# Side-chain replacements in a nanobody against UDP-3-O-[3-hydroxymyristoyl] glucosamine N-acyltransferase

The target is UDP-3-O-[3-hydroxymyristoyl] glucosamine N-acyltransferase from Enterobacterales.

Target sequence used: MPSIRLADLAQQLDAELHGDGDIVITGVASMQSAQTGHITFMVNPKYREHLGLCQASAVVMTQDDLPFAKSAALVVKNPT

Starting nanobody, numbered sequentially along the chain: QVQLVESGGGLVQAGGSLRLSCAASGFTFSDSLLRWYRQAPGKEREWVAAITPGNGKTYYADSVKGRFTISRDNAKNTVYLQMNSLKPEDTAVYYCNVIAKTSPRVSTFYWGQGTQVTVSA

Modelled complex:
Amino acid sequence: MPSIRLADLAQQLDAELHGDGDIVITGVASMQSAQTGHITFMVNPKYREHLGLCQASAVVMTQDDLPFAKSAALVVKNPT
Amino acid sequence: QVQLVESGGGLVQAGGSLRLSCAASGFTFSDSLLRWYRQAPGKEREWVAAITPGNGKTYYADSVKGRFTISRDNAKNTVYLQMNSLKPEDTAVYYCNVIAKTSPRVSTFYWGQGTQVTVSA
């Protein structure tokens, strides 16, 4: 995956950006394996408290997930 | 210029109570998601509680459920954390946080300076 600024990715996904739009995303990873430069997806509300342990630079989530966000977030209606 | 100023921290015995306040300015408070975090010595900052704008829905970390209550007063631009049945494990610097819009589709996180809570055995 070529690198993309988080603000540009937010625009491509029609997402609301919460955080630093200058973060550079270089890949996608699972919540468990994600590291700096990765984006991941929050697809299961049971894992909301696990957001604090996630090492991803940004997480795609819904508005209901946002109270739990620790890192930059891209808020969409449907995260899949 | 967003400002968040926490107060109400102090030293309390286990089983006691404290009420933290966070006075806010520089953003539209009534439209903003407000949160409390804490950081104990040698540990990472951890999420404690959140309250949504509008309907005022509240969320809590499992470690504080039933003991802590977050609330907001939009007229005073203030968010509160009522802490009851305090334990030594609750000892930390407590931080107020807001997710506030910087443009129509962009917001960012802002932090207060923190207030120390110390719970003695």

All structures and binding effects described here are inferred by computation rather than measured.

## CDR1 and CDR3

Predicted affinity for the R35Y variant goes down sharply. In the parent, meaning the best design so far, R35 of CDR1 rests against target P67 and donates hydrogen bonds to the target backbone at P67 and A69. The candidate cannot be placed reliably on the target, plausibly because a single tyrosine hydroxyl cannot stand in for the several donors of arginine.

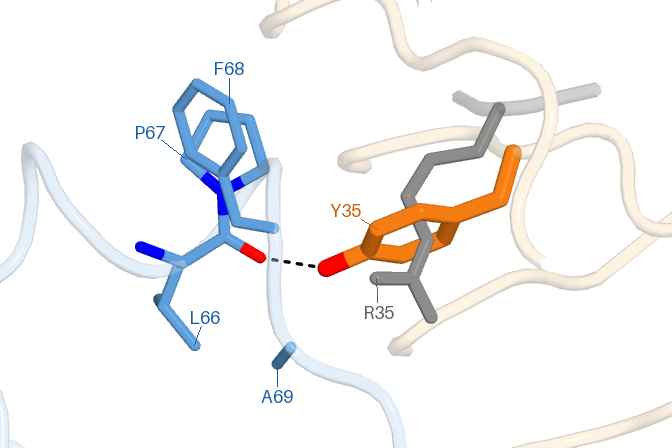
R35Y beside target L66, P67, F68 and A69, with the old side chain gray, the new one orange and target residues blue. Here and below, any dashes link polar atoms that lie close in one sampled model; some don't hold up in repeat predictions, and the text doesn't count them.

In the V106L variant, the modelled bond with the target is weaker than in the parent. V106 of CDR3 lies against target L17, whereas leucine gives no dependable complex. Both residues are hydrophobic, so the cost probably arises from length or branching.

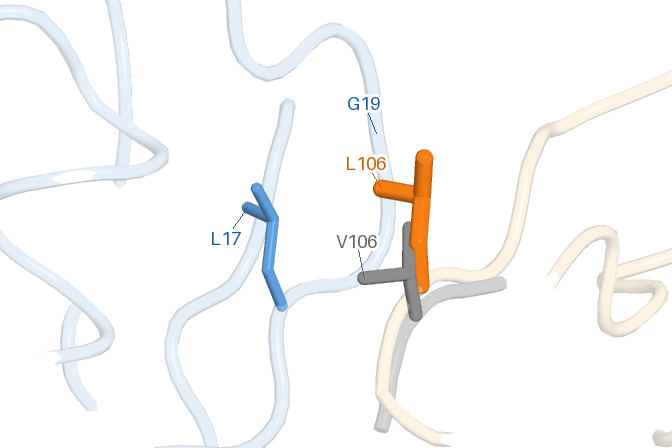
V106L with target L17 and G19.

D31T, applied to CDR1, yields a binder predicted to be roughly equivalent to the parent. Neither aspartate nor threonine holds a steady contact with the target, which is consistent with the charge mattering little here. The parent keeps D31.

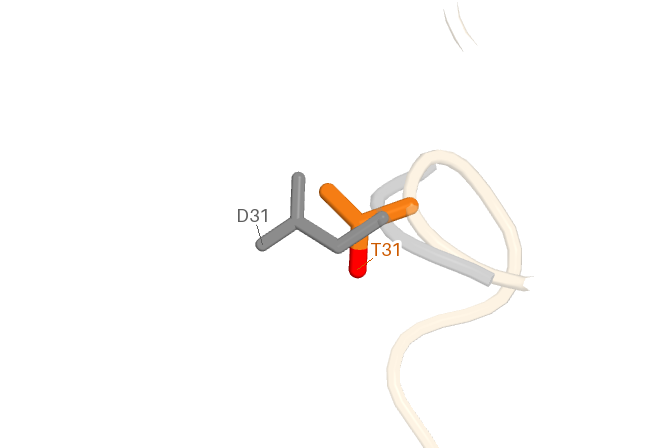
D31T, with no target residue near enough to be drawn.

Also in CDR1, L33F greatly lowers computed binding. The parent's leucine meets the nonpolar side chains of target L66 and P67 on a helical segment. Phenylalanine leaves the binding mode uncertain, suggesting that a rigid aromatic ring is too bulky for this patch.

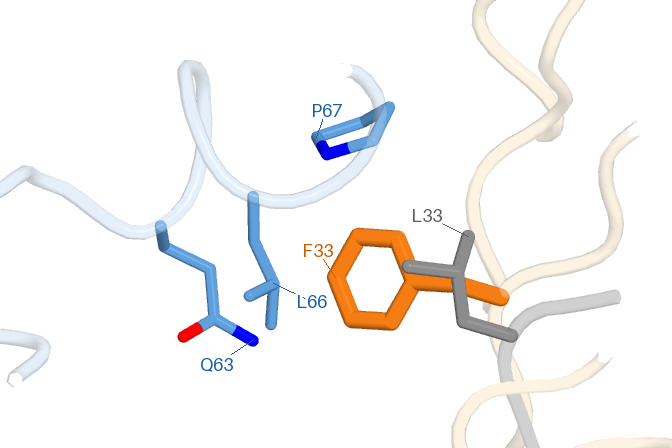
L33F with target Q63, L66 and P67.

Predicted affinity for the I99V variant falls. I99 of CDR3 contacts both H18, on a target strand, and target L66. Valine is shorter by a methyl group and may be unable to span the two, although the candidate has no trustworthy structure to confirm this.

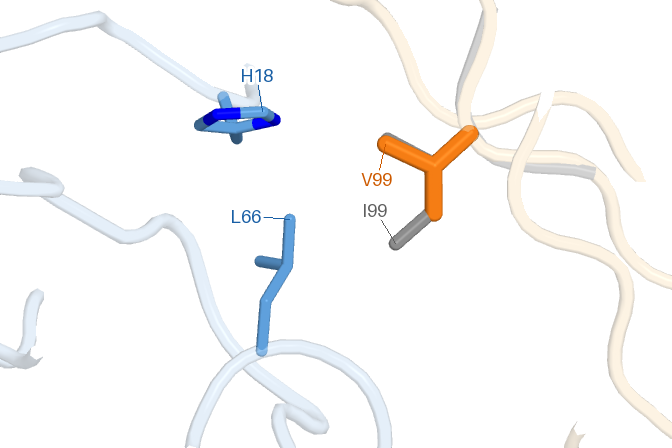
I99V with target H18 and L66.

In the S107G variant, association is expected to be about as strong as in the parent. S107 of CDR3 forms backbone-to-backbone hydrogen bonds with target L17 and G19, and also a hydrogen bond to target H18. Glycine preserves the backbone pairing, which needs no side chain, but gives up the bond to H18. Elsewhere, binder K101 gains a salt bridge with target E16 while binder V106 loses contact with target L17. These changes may offset one another, and serine is retained.

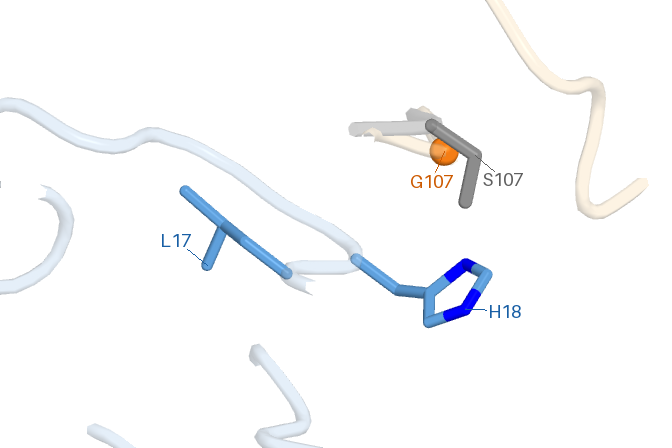
S107G with target L17 and H18.

## CDR2 and the strand contacts of CDR3

Y59T yields a much looser binder in the prediction. Y59 of CDR2 lies against target P67 and F68, whose rings are natural partners for an aromatic side chain. No convincing complex emerges with threonine, which presumably offers too little surface to cover them.

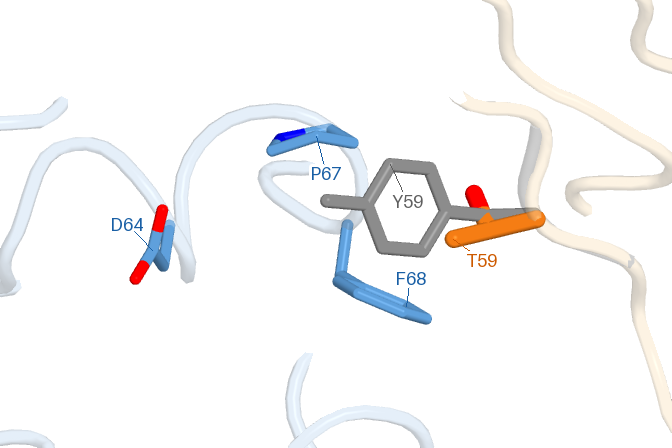
Y59T laid onto the parent's pose, with target D64, P67 and F68.

In CDR3, V106G lowers predicted binding severely. Glycine removes the side chain that meets target L17, and the candidate finds no well-defined position. It may also loosen the backbone between binder residues 105 and 107, both of which pair with the target. Taken with the leucine result, this points to a preference for a compact, branched residue.

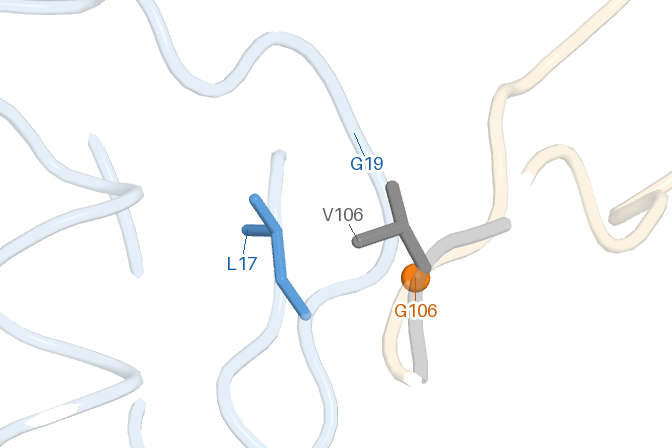
V106G with target L17 and G19.

Computed affinity for the Y59F variant goes down, though less than with threonine. Phenylalanine retains the ring that meets target P67 and F68 in the parent, yet the complex becomes uncertain. The parent's contacts include no hydrogen bond from the tyrosine hydroxyl, so they do not explain the loss.

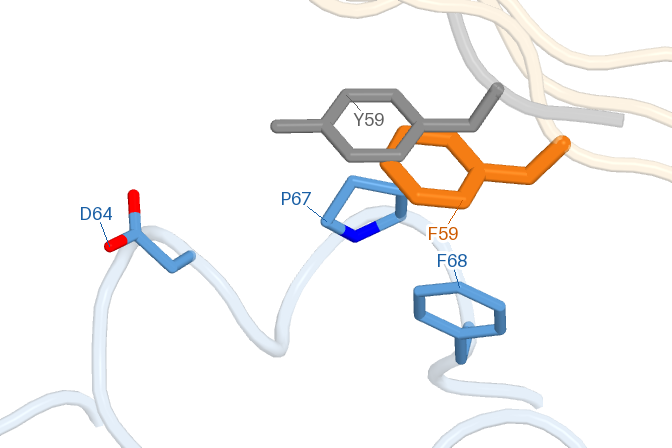
Y59F with target D64, P67 and F68.

In the R105N variant, the predicted bond with the target is far weaker than in the parent. R105 of CDR3 forms a salt bridge with target D14, hydrogen-bonds to the target backbone at D14 and A15, and pairs its own backbone with that of target L17. Asparagine gives no reliable arrangement. Being neutral, it cannot form the salt bridge, and it is probably too short to reach the same carbonyls.

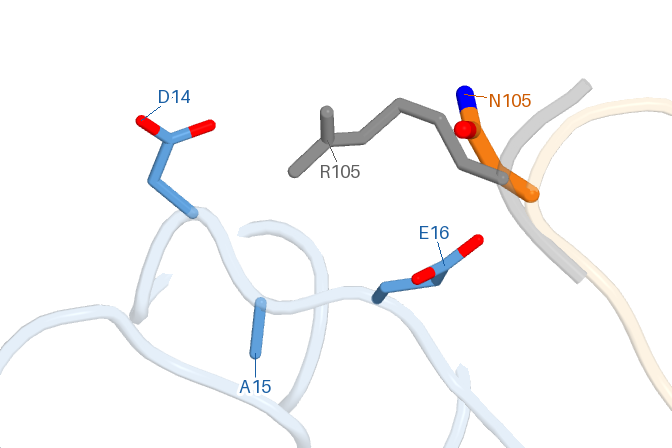
R105N with target D14, A15 and E16.

## The helical patch around target P67

L33I yields a binder predicted to be tighter, and this candidate becomes the parent. Isoleucine contacts target L66 and P67 just as leucine does, so no new partner accounts for the gain. Given the loss with phenylalanine, the patch appears to suit an aliphatic residue of this size, and branching nearer the backbone may improve the fit.

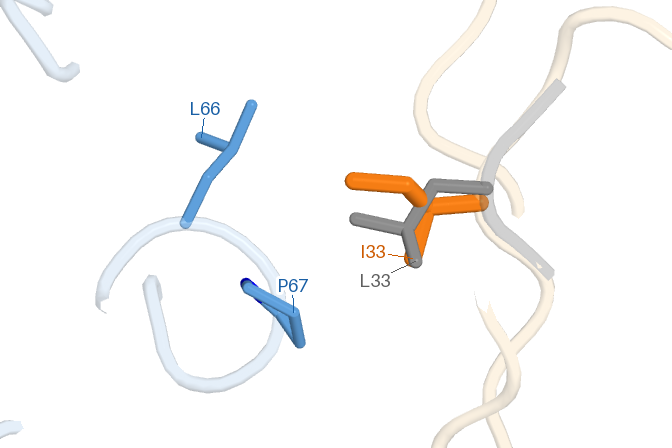
L33I with target L66 and P67.

On the parent carrying I33, Y59F keeps modelled binding about steady. Phenylalanine now lies against target P67 and F68 as tyrosine does, suggesting that the ring supplies most of the contact. The same replacement is costly in the starting design, so its effect seems to depend on the binder's residue 33, which shares target P67 as a partner. Y59 stays.

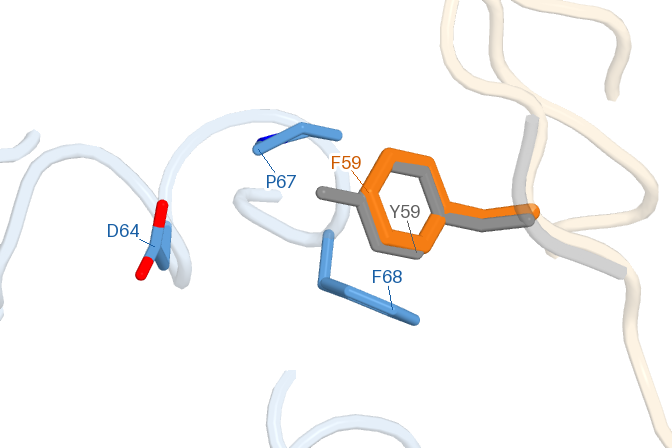
Y59F in the I33 background, with target D64, P67 and F68.

## CDR3 between the target strand and the K70 loop

Predicted affinity for the S107K variant drops steeply. In this parent, serine sits against target H18 and hydrogen-bonds to it, while its backbone pairs with target L17 and G19. The lysine candidate has no credible placement. Since glycine is tolerated in the starting design, crowding is a likelier cause than loss of the hydroxyl.

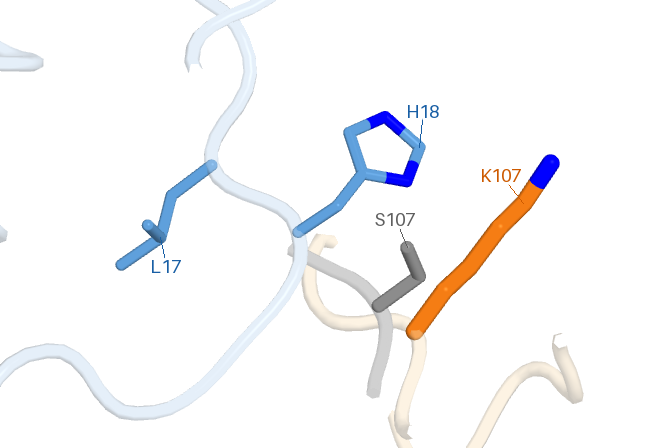
S107K with target L17 and H18.

In the F109L variant, computed binding is far weaker than in the parent. F109 of CDR3 leans on target S71, in a loop, and with leucine the complex is no longer well defined. Leucine may lose the ring's contact while offering nothing in exchange, although that contact alone hardly explains so large an effect.

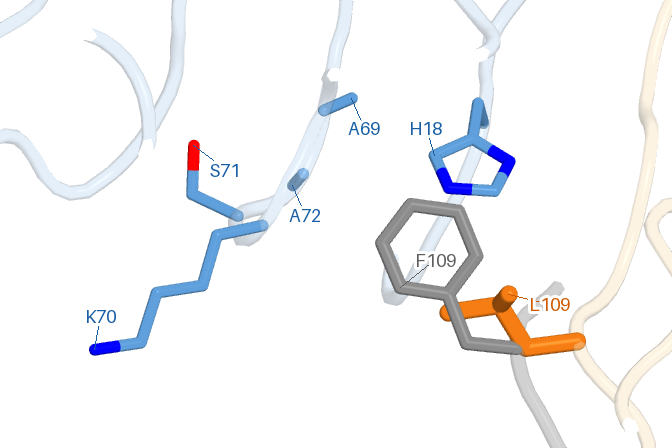
F109L with target H18 and A69 to A72.

V106K yields what is expected to be a looser binder. Lysine still touches target L17, presumably through its aliphatic stem, but a backbone hydrogen bond between binder framework residue D62 and target E49 disappears. The link to that distant change is unclear. Like leucine and glycine, lysine lacks valine's β-branch, which may help hold this segment extended.

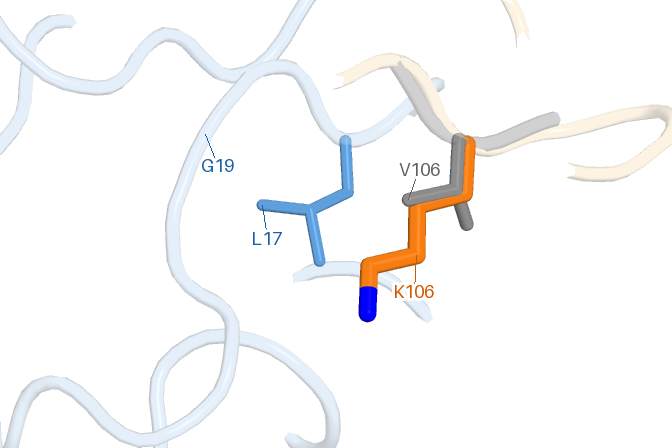
V106K with target L17 and G19.

Here T108A raises predicted binding, and it joins I33 in the parent. Both threonine and alanine at this CDR3 position only graze target G19, so the contacts leave the gain unexplained. An effect on the loop's own conformation is possible.

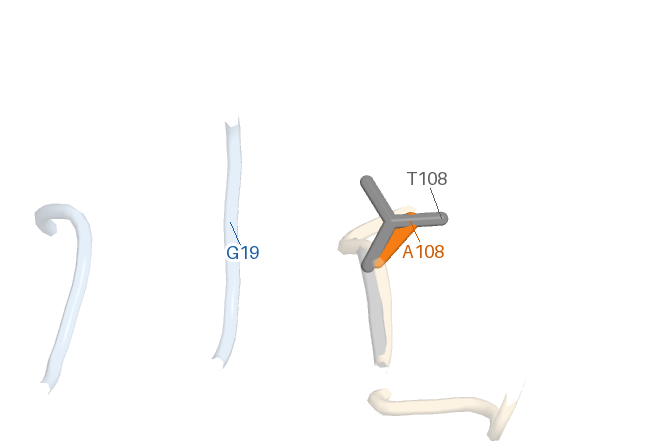
T108A with target G19.

Modelled affinity for the S107E variant goes down by a wide margin. The parent's serine again engages target L17, H18 and G19, whereas glutamate leaves the binder without a settled position. Long side chains of either charge are thus costly, which suggests limited room where the two backbones pair.

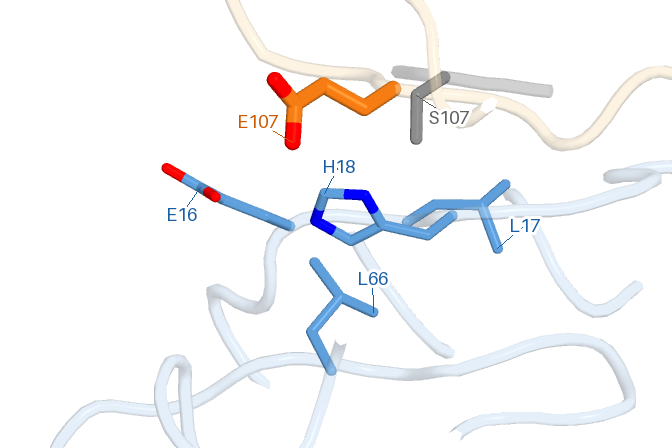
S107E with target E16, L17, H18 and L66.

In the F109I variant, the bond with the target is predicted to be weaker than in the parent. In the current parent, the phenyl ring contacts target H18, A69, K70 and S71. Isoleucine merely brushes H18, K70 and S71 and no longer reaches A69. As with leucine, a smaller nonpolar residue seems to surrender packing without adding another interaction.

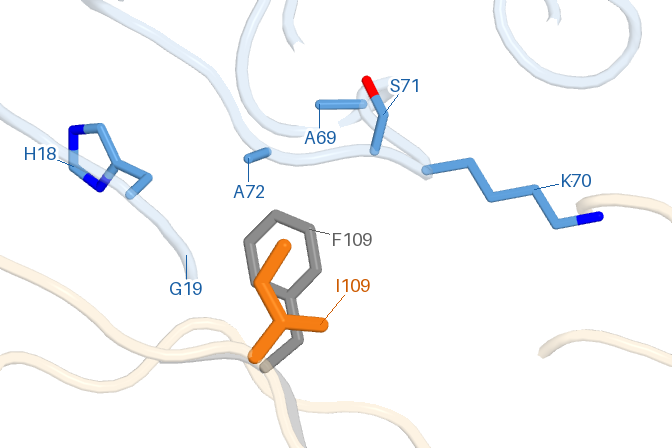
F109I with target H18, G19 and A69 to A72.

F109Q yields a far tighter binder in the prediction and is carried forward. The ring's packing against target A69, K70 and S71 is lost, but glutamine stays against target H18 and hydrogen-bonds both to it and to the backbone of target K70. Elsewhere, binder I99 gains contact with target H18, and binder R105 gains a hydrogen bond to the backbone of target A15 and contact with target E16. The amide probably succeeds by linking polar groups on the strand and the loop, which phenylalanine, leucine and isoleucine cannot do.

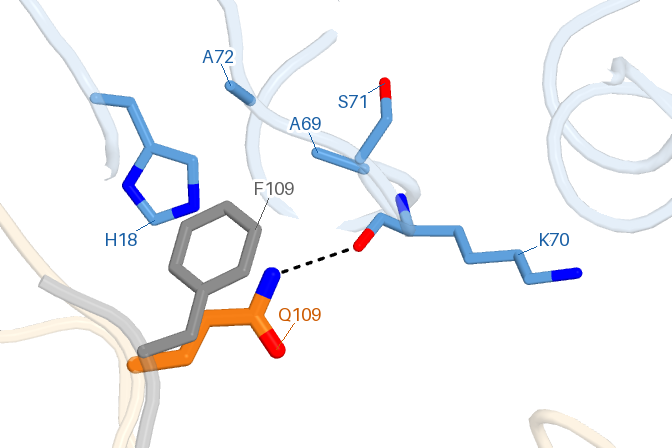
F109Q with target H18 and A69 to A72.

## The interface as a whole

The best design overall combines L33I, T108A and F109Q. It is predicted to bind far better than the starting nanobody, and its interface is modelled with confidence.

Final sequence: QVQLVESGGGLVQAGGSLRLSCAASGFTFSDSILRWYRQAPGKEREWVAAITPGNGKTYYADSVKGRFTISRDNAKNTVYLQMNSLKPEDTAVYYCNVIAKTSPRVSAQYWGQGTQVTVSA

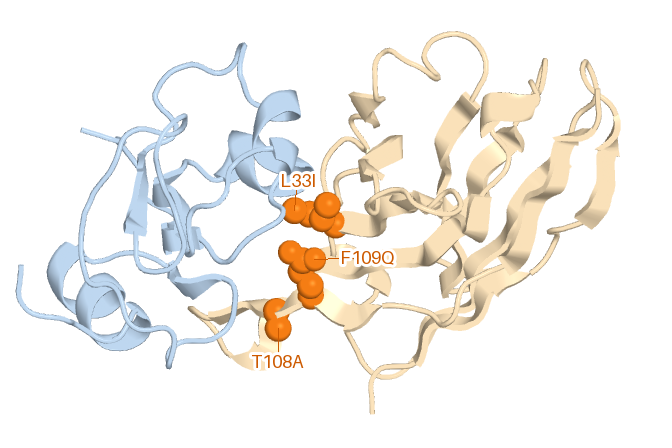
The final complex, with the target pale blue, the binder pale orange and the side chains that differ from the start as orange spheres.

Along target residues D14 to G19, the predictions favor a CDR3 that pairs backbone to backbone with the strand. The binder is best served by arginine at 105 for target D14, valine at 106 against target L17, and a very small residue, serine or glycine, at 107. Alanine is preferred to threonine at 108. Glutamine at 109 joins target H18 to the K70 backbone, and isoleucine at 99 spans target H18 and L66. Binder K101 adds a salt bridge to target E16, though its importance is untested.

Around target L66 to A69, the predictions favor isoleucine at binder position 33, arginine at 35 to bond with the target backbone, and an aromatic ring at 59, where tyrosine is the safer choice. Binder framework residues Y37 and W47 also engage this patch, and binder D62 remains near the like charge of target E49, but no candidate tests these positions.

The predictions argue against giving up either arginine, placing a bulky ring at 33 or a long charged side chain at 107, shortening 59 or 99, exchanging V106 for glycine or a longer residue, and putting a branched aliphatic residue at 109.